Substitutions in a minibinder against integration host factor subunit beta

The target is integration host factor subunit beta from Bacteroidales.

Target sequence: MTKAELVNEISVRTGISREDTLIVVEGFMSEVKRAMRKGDNIYLRGFGTFLVKTRKEKTGRNITQKSTIIIPEHKIAAFKATKDFIYENGDYMSVEGKK

Starting minibinder: SSEELIEMRLRNARIFMFFMAQGEMDDENAEIETKVLNADENAVTVRLRINDYAYIFKAAPDEEDPNAFLAVLLYEGPAEEAAAAANQ

Computed backbone of the complex, before any changes:
């Protein structure tokens, strides 16, 4: 599914024009990316969380060159989906007893 | 099941891929390739290549919350350099 297809579907469902829908969709995506670049998390209840995680330093080995490679600590972009979003109909979740 | 878990991780990675690369994917003149590099019960790794540019996404359990569906952007840059990132 493309952005254009998504915008059309939202436009049809809400009755908002395609032009206005596109502006809001693009603005949302841009603002989330901008916040993540600043290290902020974006919590969207019922959808998921856009966040930045720290990847720890790693040591690797180049067997061909017999050398050690160090991958330094760095930040990476991440998305954590809610269970409702991942399980298509909500019926997929078992009831486990939450005490 | 392992197949259901893999599919759920693929969905998470594809959502994040769409979000991160939405502008580049809409270019009608771009050469676009999506490829699953690895898919097993531990992780799913997907490459999106747009011309000579690539993204690598990995969907795997969150170390801090093993029940969460986490997707991370391992790499964004020249496609020729993407292979090393796929093993992270």
């Amino acid at each position: 599914m493309t952005k254009a297809e998504l915008v059309n579907e939202i436009s049809v469902r809400t009755g908002i024009s395609r032009e206005d829908t596109l502006i809001v969709v693009e603005g949302f995506m841009s603002e989330v990316k901008r916040a993540m670049r600043k290290g902020d998390n974006i919590y969207l209840r019922g959808f998921g969380t856009f966040l930045v995680k720290t990847r720890k330093e790693k040591t690797g080995r180049n067997i061909t060159q017999k050398s050690t490679i160090i991958i330094p600590e760095h930040k990476i972009a991440a998305f954590k989906a809610t269970k409702d979003f991942i399980y298509e109909n909500g019926d997929y979740m078992s009831v486990e007893g939450k005490k | 099941s392992s197949e259901e878990l893999i599919e759920m991780r693929l969905r998470n990675a594809r959502i994040f891929m769409f979000f991160m690369a939405q502008g580049e994917m809409d270019d009608e003149n771009a050469e676009i390739e999506t490829k699953v590099l690895n898919a097993d019960e531990n992780a799913v790794t997907v490459r999106l290549r747009i011309n000579d540019y690539a993204y690598i996404f990995k969907a795997a359990p969150d170390e801090e919350d093993p029940n969460a569906f986490l997707a991370v952007l391992l790499y964004e840059g020249p496609a020729e350099e993407a292979a090393a990132a796929a093993n992270q």

Every structure and binding effect described here is a computational prediction, not a measurement.

The first variant carries G23S, and its predicted binding is about equivalent to that of the starting design. Position 23 lies in the binder's first helix, and neither glycine nor serine keeps a steady contact with the target, so the added hydroxyl seems to have little to do. The starting sequence remains the working design, the one on which each new variant is built.

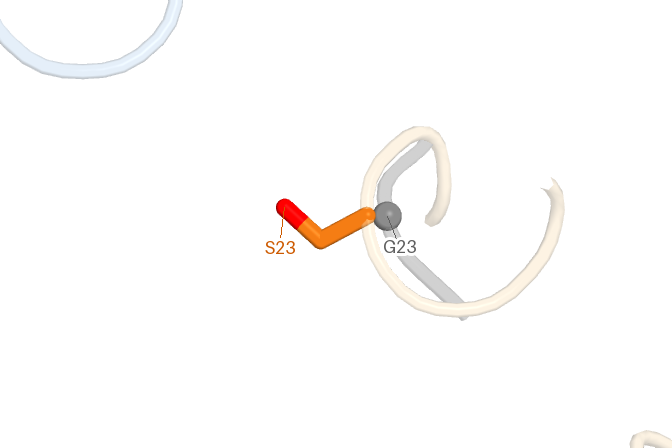
G23S is shown with no target residue near enough to draw; close-ups use gray for the old side chain, orange for the new and blue for target residues. In every panel, a dashed line is a polar contact in that particular model; the text follows the consensus of the predictions, so the two can differ.

Introduced into the working design, I15D, M20I and E64T produce a large loss in predicted binding. In the binder's first helix, I15 rests against target F79 and F85, and the M20 backbone hydrogen-bonds to target K33. Binder E64, in a loop, forms a salt bridge with target K53. The variant cannot be placed reliably on the target. Burying a charged aspartate against aromatic rings is a likely cost, though any of the substitutions could contribute.

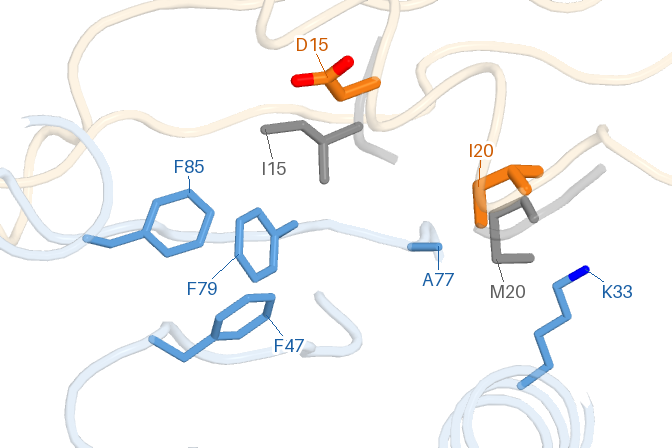
I15D and M20I are shown with target K33, F47, A77, F79 and F85.

The variant with F16M, Q22S and L70K is predicted to lose much of its affinity. Binder F16 fits among target M36, F50, A77, A78 and F79, while binder Q22 hydrogen-bonds to target K3. On the binder's fourth strand, L70 lies against target K53 and K80. No dependable complex emerges after the change. Methionine may fill the ring's space poorly, and a lysine beside target lysines may be repelled.

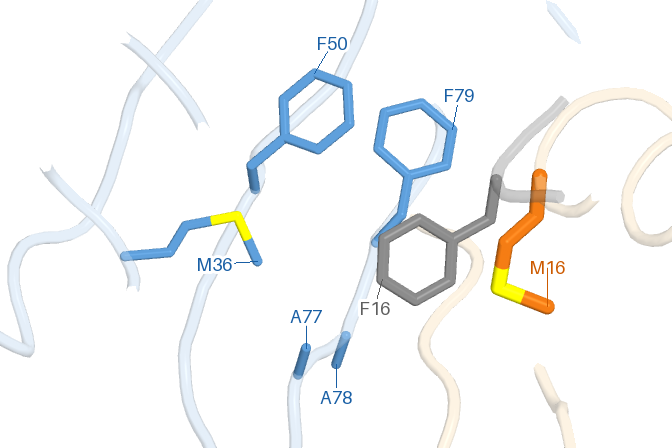
F16M, overlaid on the working design's pose, is shown with target M36, F50, A77, A78 and F79.

Compared with the working design, A71S is about equivalent in modelled binding, and it is not kept. This fourth-strand residue forms a backbone-to-backbone hydrogen bond with target F79 both before and after. That bond does not involve the side chain, which probably explains why one small residue can stand in for another.

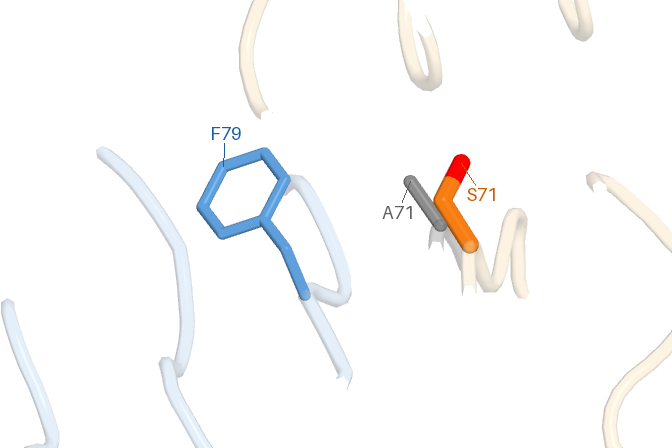
A71S is shown with target F79.

Together, E4P, A68Y and L74K bring a steep drop in computed binding. Binder E4 has no lasting target contact. On the fourth strand, binder A68 touches target K80, and binder L74 only grazes target R55. The variant has no reliable bound arrangement, so the cause is uncertain: proline may disturb the first helix, or tyrosine may be too bulky for the space that alanine occupies.

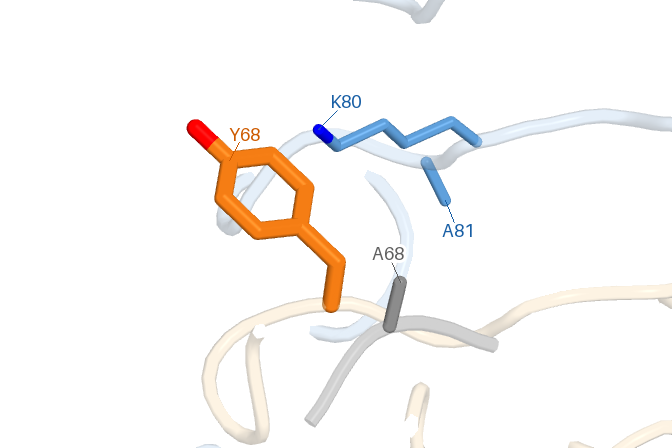
A68Y is shown with target K80 and A81.

The L10K, Q22L and D26E variant loses a great deal of predicted affinity. All three sit in the binder's first helix. L10 makes no steady target contact, but Q22 hydrogen-bonds to target K3, and D26 forms a salt bridge with the same lysine. Leucine's side chain cannot hydrogen-bond, and glutamate moves the charge farther out. These changes may matter, but without a trustworthy model of the complex they cannot be separated from the new charge at position 10.

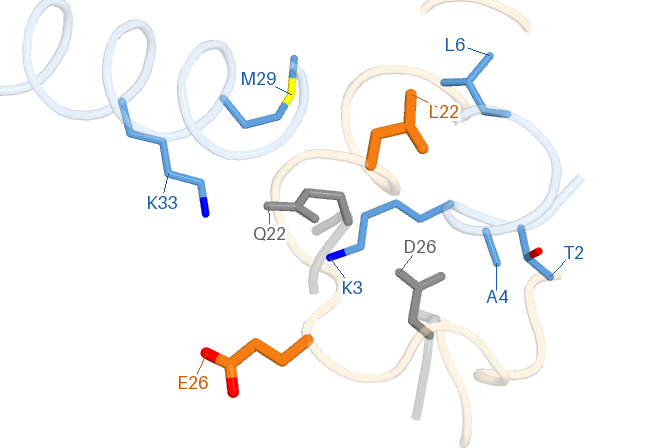
Q22L and D26E are shown with target T2, K3, A4, L6, M29 and K33.

Against the working design, the combination of I15R, F16Y and V72A is predicted to be far weaker. Binder I15 and F16 both lean on target F79, and binder V72, on the fourth strand, meets target I76. The variant finds no convincing placement. It plausibly suffers from bringing a charge and a hydroxyl to a nonpolar surface while also trimming a hydrophobic side chain from the strand.

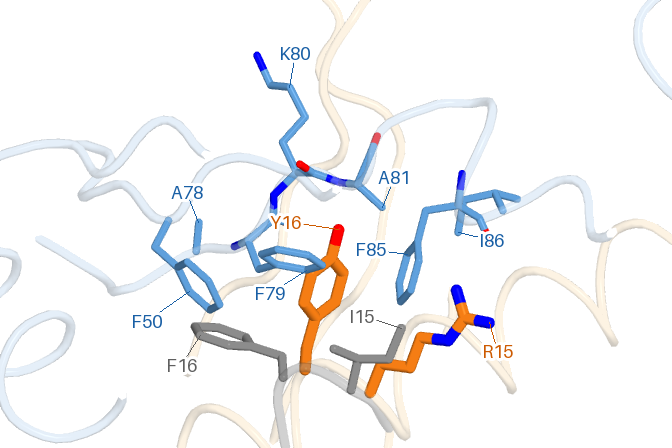
I15R and F16Y, overlaid on the working design's pose, are shown with target residues including F50, F79, F85 and I86.

Placed in the working design, F18N and F19H cause a large loss in modelled binding. From the first helix, binder F18 covers target T2, K3, L6 and M29, and binder F19 nestles among target F28, M29, V32 and F50. With the replacements, the binding mode becomes uncertain. Both are more polar than phenylalanine, and they probably match this largely oily patch poorly.

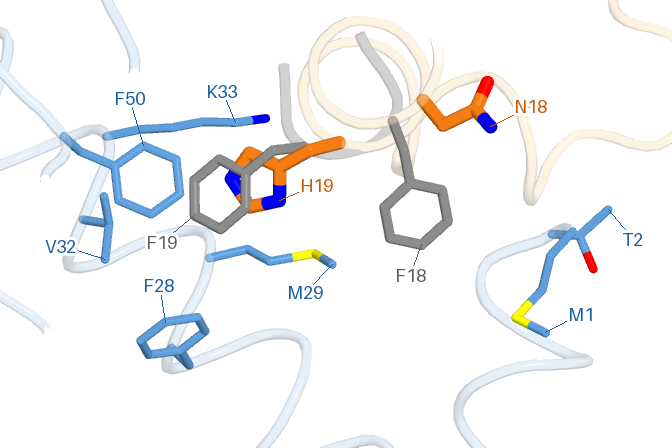
F18N and F19H, overlaid on the working design's pose, are shown with target residues including T2, F28, M29, V32 and F50.

The F19Y variant loses predicted affinity. It adds only a hydroxyl to the ring that sits among target F28, M29, V32 and F50, yet the complex can no longer be modelled with confidence. Because this substitution stands alone, the loss belongs to binder position 19. The pocket seems to lack either room or a hydrogen-bond partner for the hydroxyl.

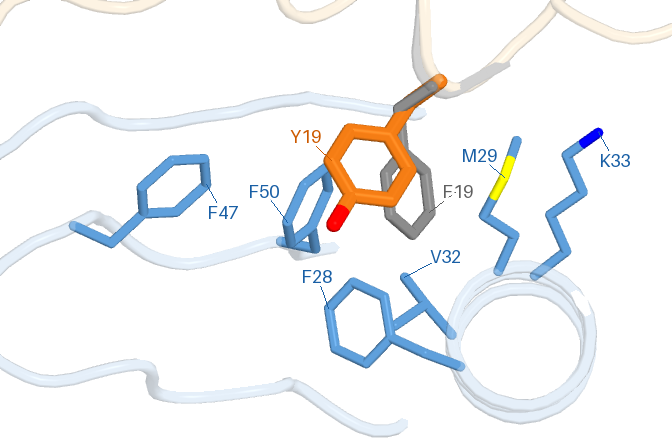
F19Y is shown with target F28, M29, V32, K33, F47 and F50.

Relative to the working design, which is still the starting sequence, R11S with I15K is computed to bind far more weakly. Binder R11 only brushes target I86, whereas binder I15 lies against target F79 and F85. The variant's own contacts cannot be assigned reliably. Aspartate, arginine and lysine at position 15 have now each accompanied a large loss, which suggests that this site rejects charge of either sign, although none was tried alone.

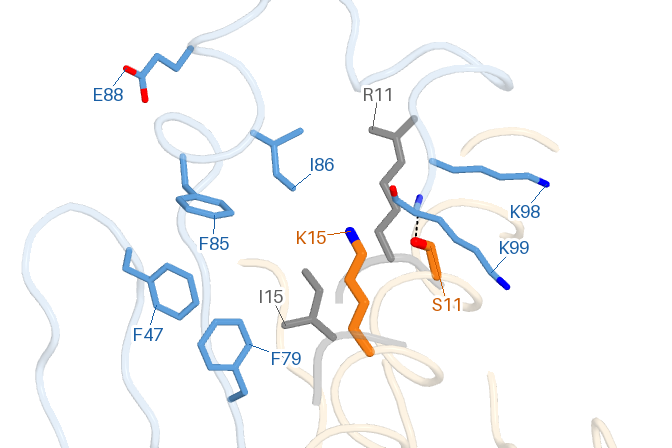
R11S and I15K are shown with target residues including F47, F79, F85 and I86.

Introducing N12V and E64D produces a gain in predicted binding. In the first helix, binder N12 touches target F79, and valine keeps that contact while also reaching target I86. The shorter acid at binder position 64 preserves the salt bridge to target K53, and binder F69 gains a contact with target K83. Matching a nonpolar side chain to a nonpolar surface is the likelier explanation, but the pair is not separated. Both substitutions enter the working design.

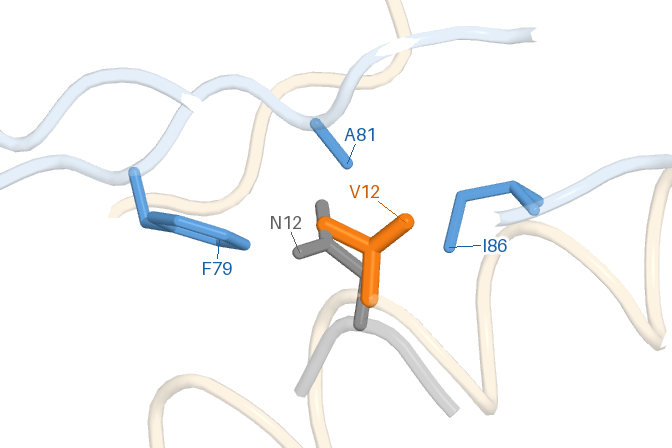
N12V is shown with target F79, A81 and I86.

The variant carrying R14G, Q22G and A68S gains modelled affinity. Binder position 14 has no steady target contact in either form. Binder Q22 lies against target T2, K3 and M29 in the working design, while glycine only skims K3. Serine at binder position 68 still touches target K80. Elsewhere, binder D26 gains a hydrogen bond to the backbone of target A4, and binder Q88 loses contact with target I71. Removing the glutamine side chain may let the helix settle differently, but glycine usually destabilizes helices, and the contacts do not clearly explain the gain. All three substitutions are carried forward.

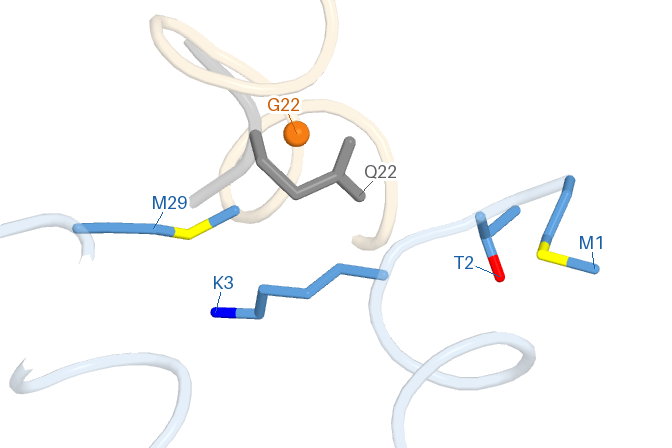
Q22G is shown with target M1, T2, K3 and M29.

Set against the working design, F18L with F19L is predicted to bind more strongly. Binder L18 keeps target T2 and K3 but gives up L6, and binder L19 keeps target M29, V32 and F50 but gives up F28 and K33. Other contacts shift too: binder R11 reaches target Y92, binder V12 reaches target A81, and binder D26 regains its salt bridge with target K3, while binder D64 loses its bridge with target K53. Leucine is smaller than phenylalanine but still nonpolar, so it may let the helix seat better without burying a polar group. The working design takes both substitutions.

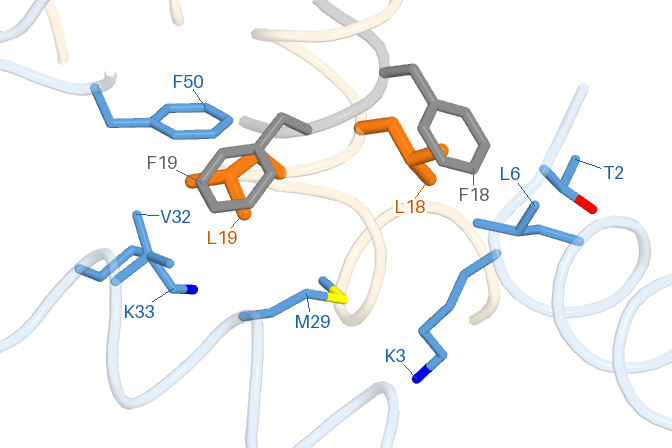
F18L and F19L are shown with target T2, K3, L6, M29, V32, K33 and F50.

Added to the working design, R9Y yields a gain in computed binding and is kept. Neither arginine nor tyrosine at this first-helix position holds a steady contact with the target. Nearby, binder M8 trades target Y92 for Y87, and binder V12 loses target A81. Binder R11 also leaves target Y92, touching target G90 and hydrogen-bonding to the backbone of target I86. The benefit appears indirect, perhaps a small adjustment of the helix, and the contacts do not establish its cause.

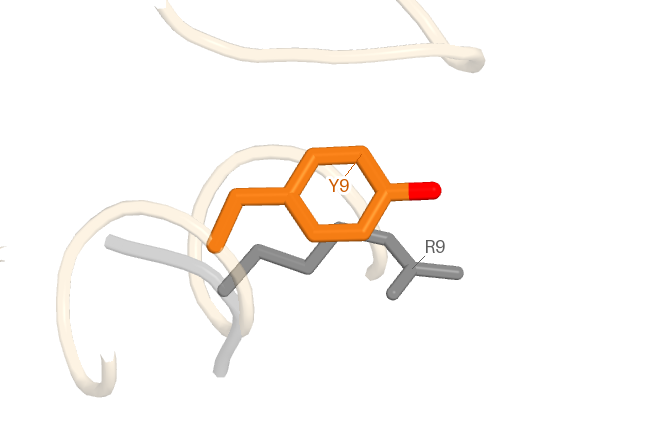
R9Y is shown with no target residue near enough to draw.

The N38H variant roughly keeps its predicted affinity. The position lies on the binder's first strand, and neither residue engages the target. Binder Q88 picks up a hydrogen bond to target R55 without evident benefit, and the working design stays as it is.

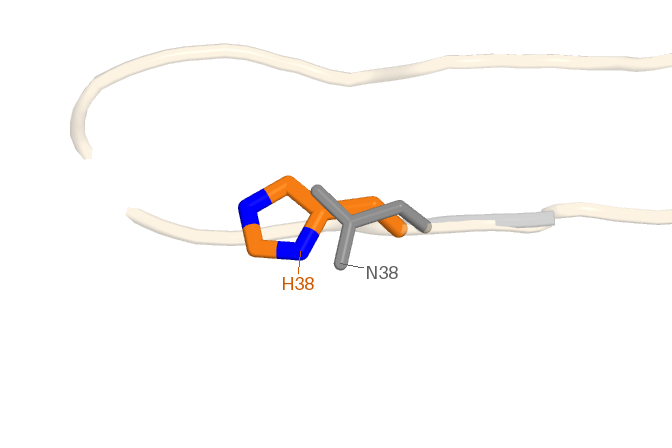
N38H is shown with no target residue close enough to include.

Compared with the working design, R11A with F16K is far weaker in predicted binding. Binder R11 by now lies along target I86 and G90 and hydrogen-bonds to their backbones, which an alanine side chain cannot do. Binder F16 rests on target F50, A77, A78 and F79, an unfavorable setting for a charged lysine. The variant gives no reliable complex, and either substitution could be responsible. Neither is kept.

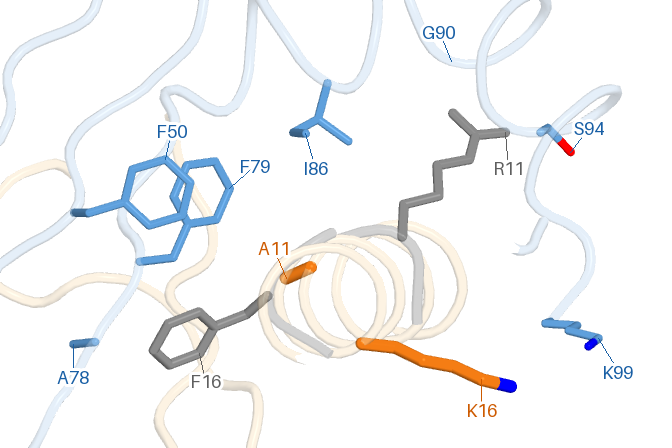
R11A and F16K, overlaid on the working design's pose, are shown with target residues including F50, A78, F79, I86 and G90.

The best design overall carries R9Y, N12V, R14G, F18L, F19L, Q22G, E64D and A68S. It is predicted to bind far better than the starting design, and its interface is modelled with confidence.

Final sequence: SSEELIEMYLRVAGIFMLLMAGGEMDDENAEIETKVLNADENAVTVRLRINDYAYIFKAAPDEDDPNSFLAVLLYEGPAEEAAAAANQ

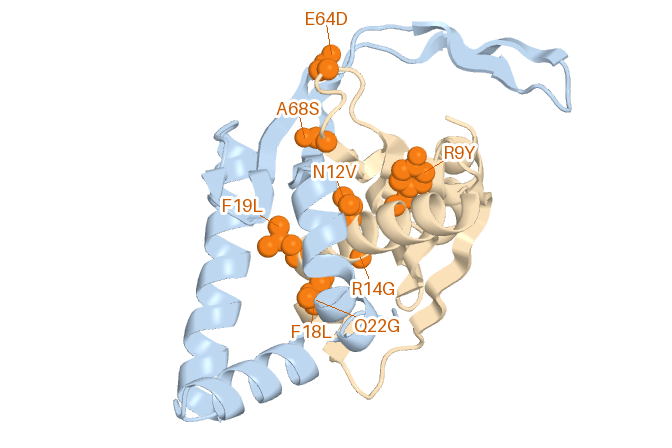
The final complex is shown with the target in pale blue, the binder in pale orange and the side chains that differ from the start as orange spheres.

Against this target, the predictions favor a binder helix with a nonpolar face. In the final design, binder M8 and V12 cover target I86, binder V12, I15 and F16 gather around target F79, and binder L19 meets target M29, V32 and F50. Larger is not always better here, since leucines at binder positions 18 and 19 are preferred as a pair to phenylalanines. Polar contacts flank this face, with binder R11 bonding to the backbone of target I86 and G90, and binder D26 pairing with target K3. Tyrosine at binder position 9 helps without a direct contact.

The favored design also pairs its fourth strand with the target, through backbone hydrogen bonds from binder F69, A71 and L73 to target A81, F79 and A77. Small side chains are tolerated at binder positions 68 and 71, and the acidic loop residues D62, D64 and D65 complement target K53 and K80. The clearest thing to avoid is tyrosine at binder position 19. On the less direct evidence of combined substitutions, the predictions also disfavor charge at position 15, replacing F16, polar residues at 18 and 19, and possibly bulk at 68 or positive charge at 70.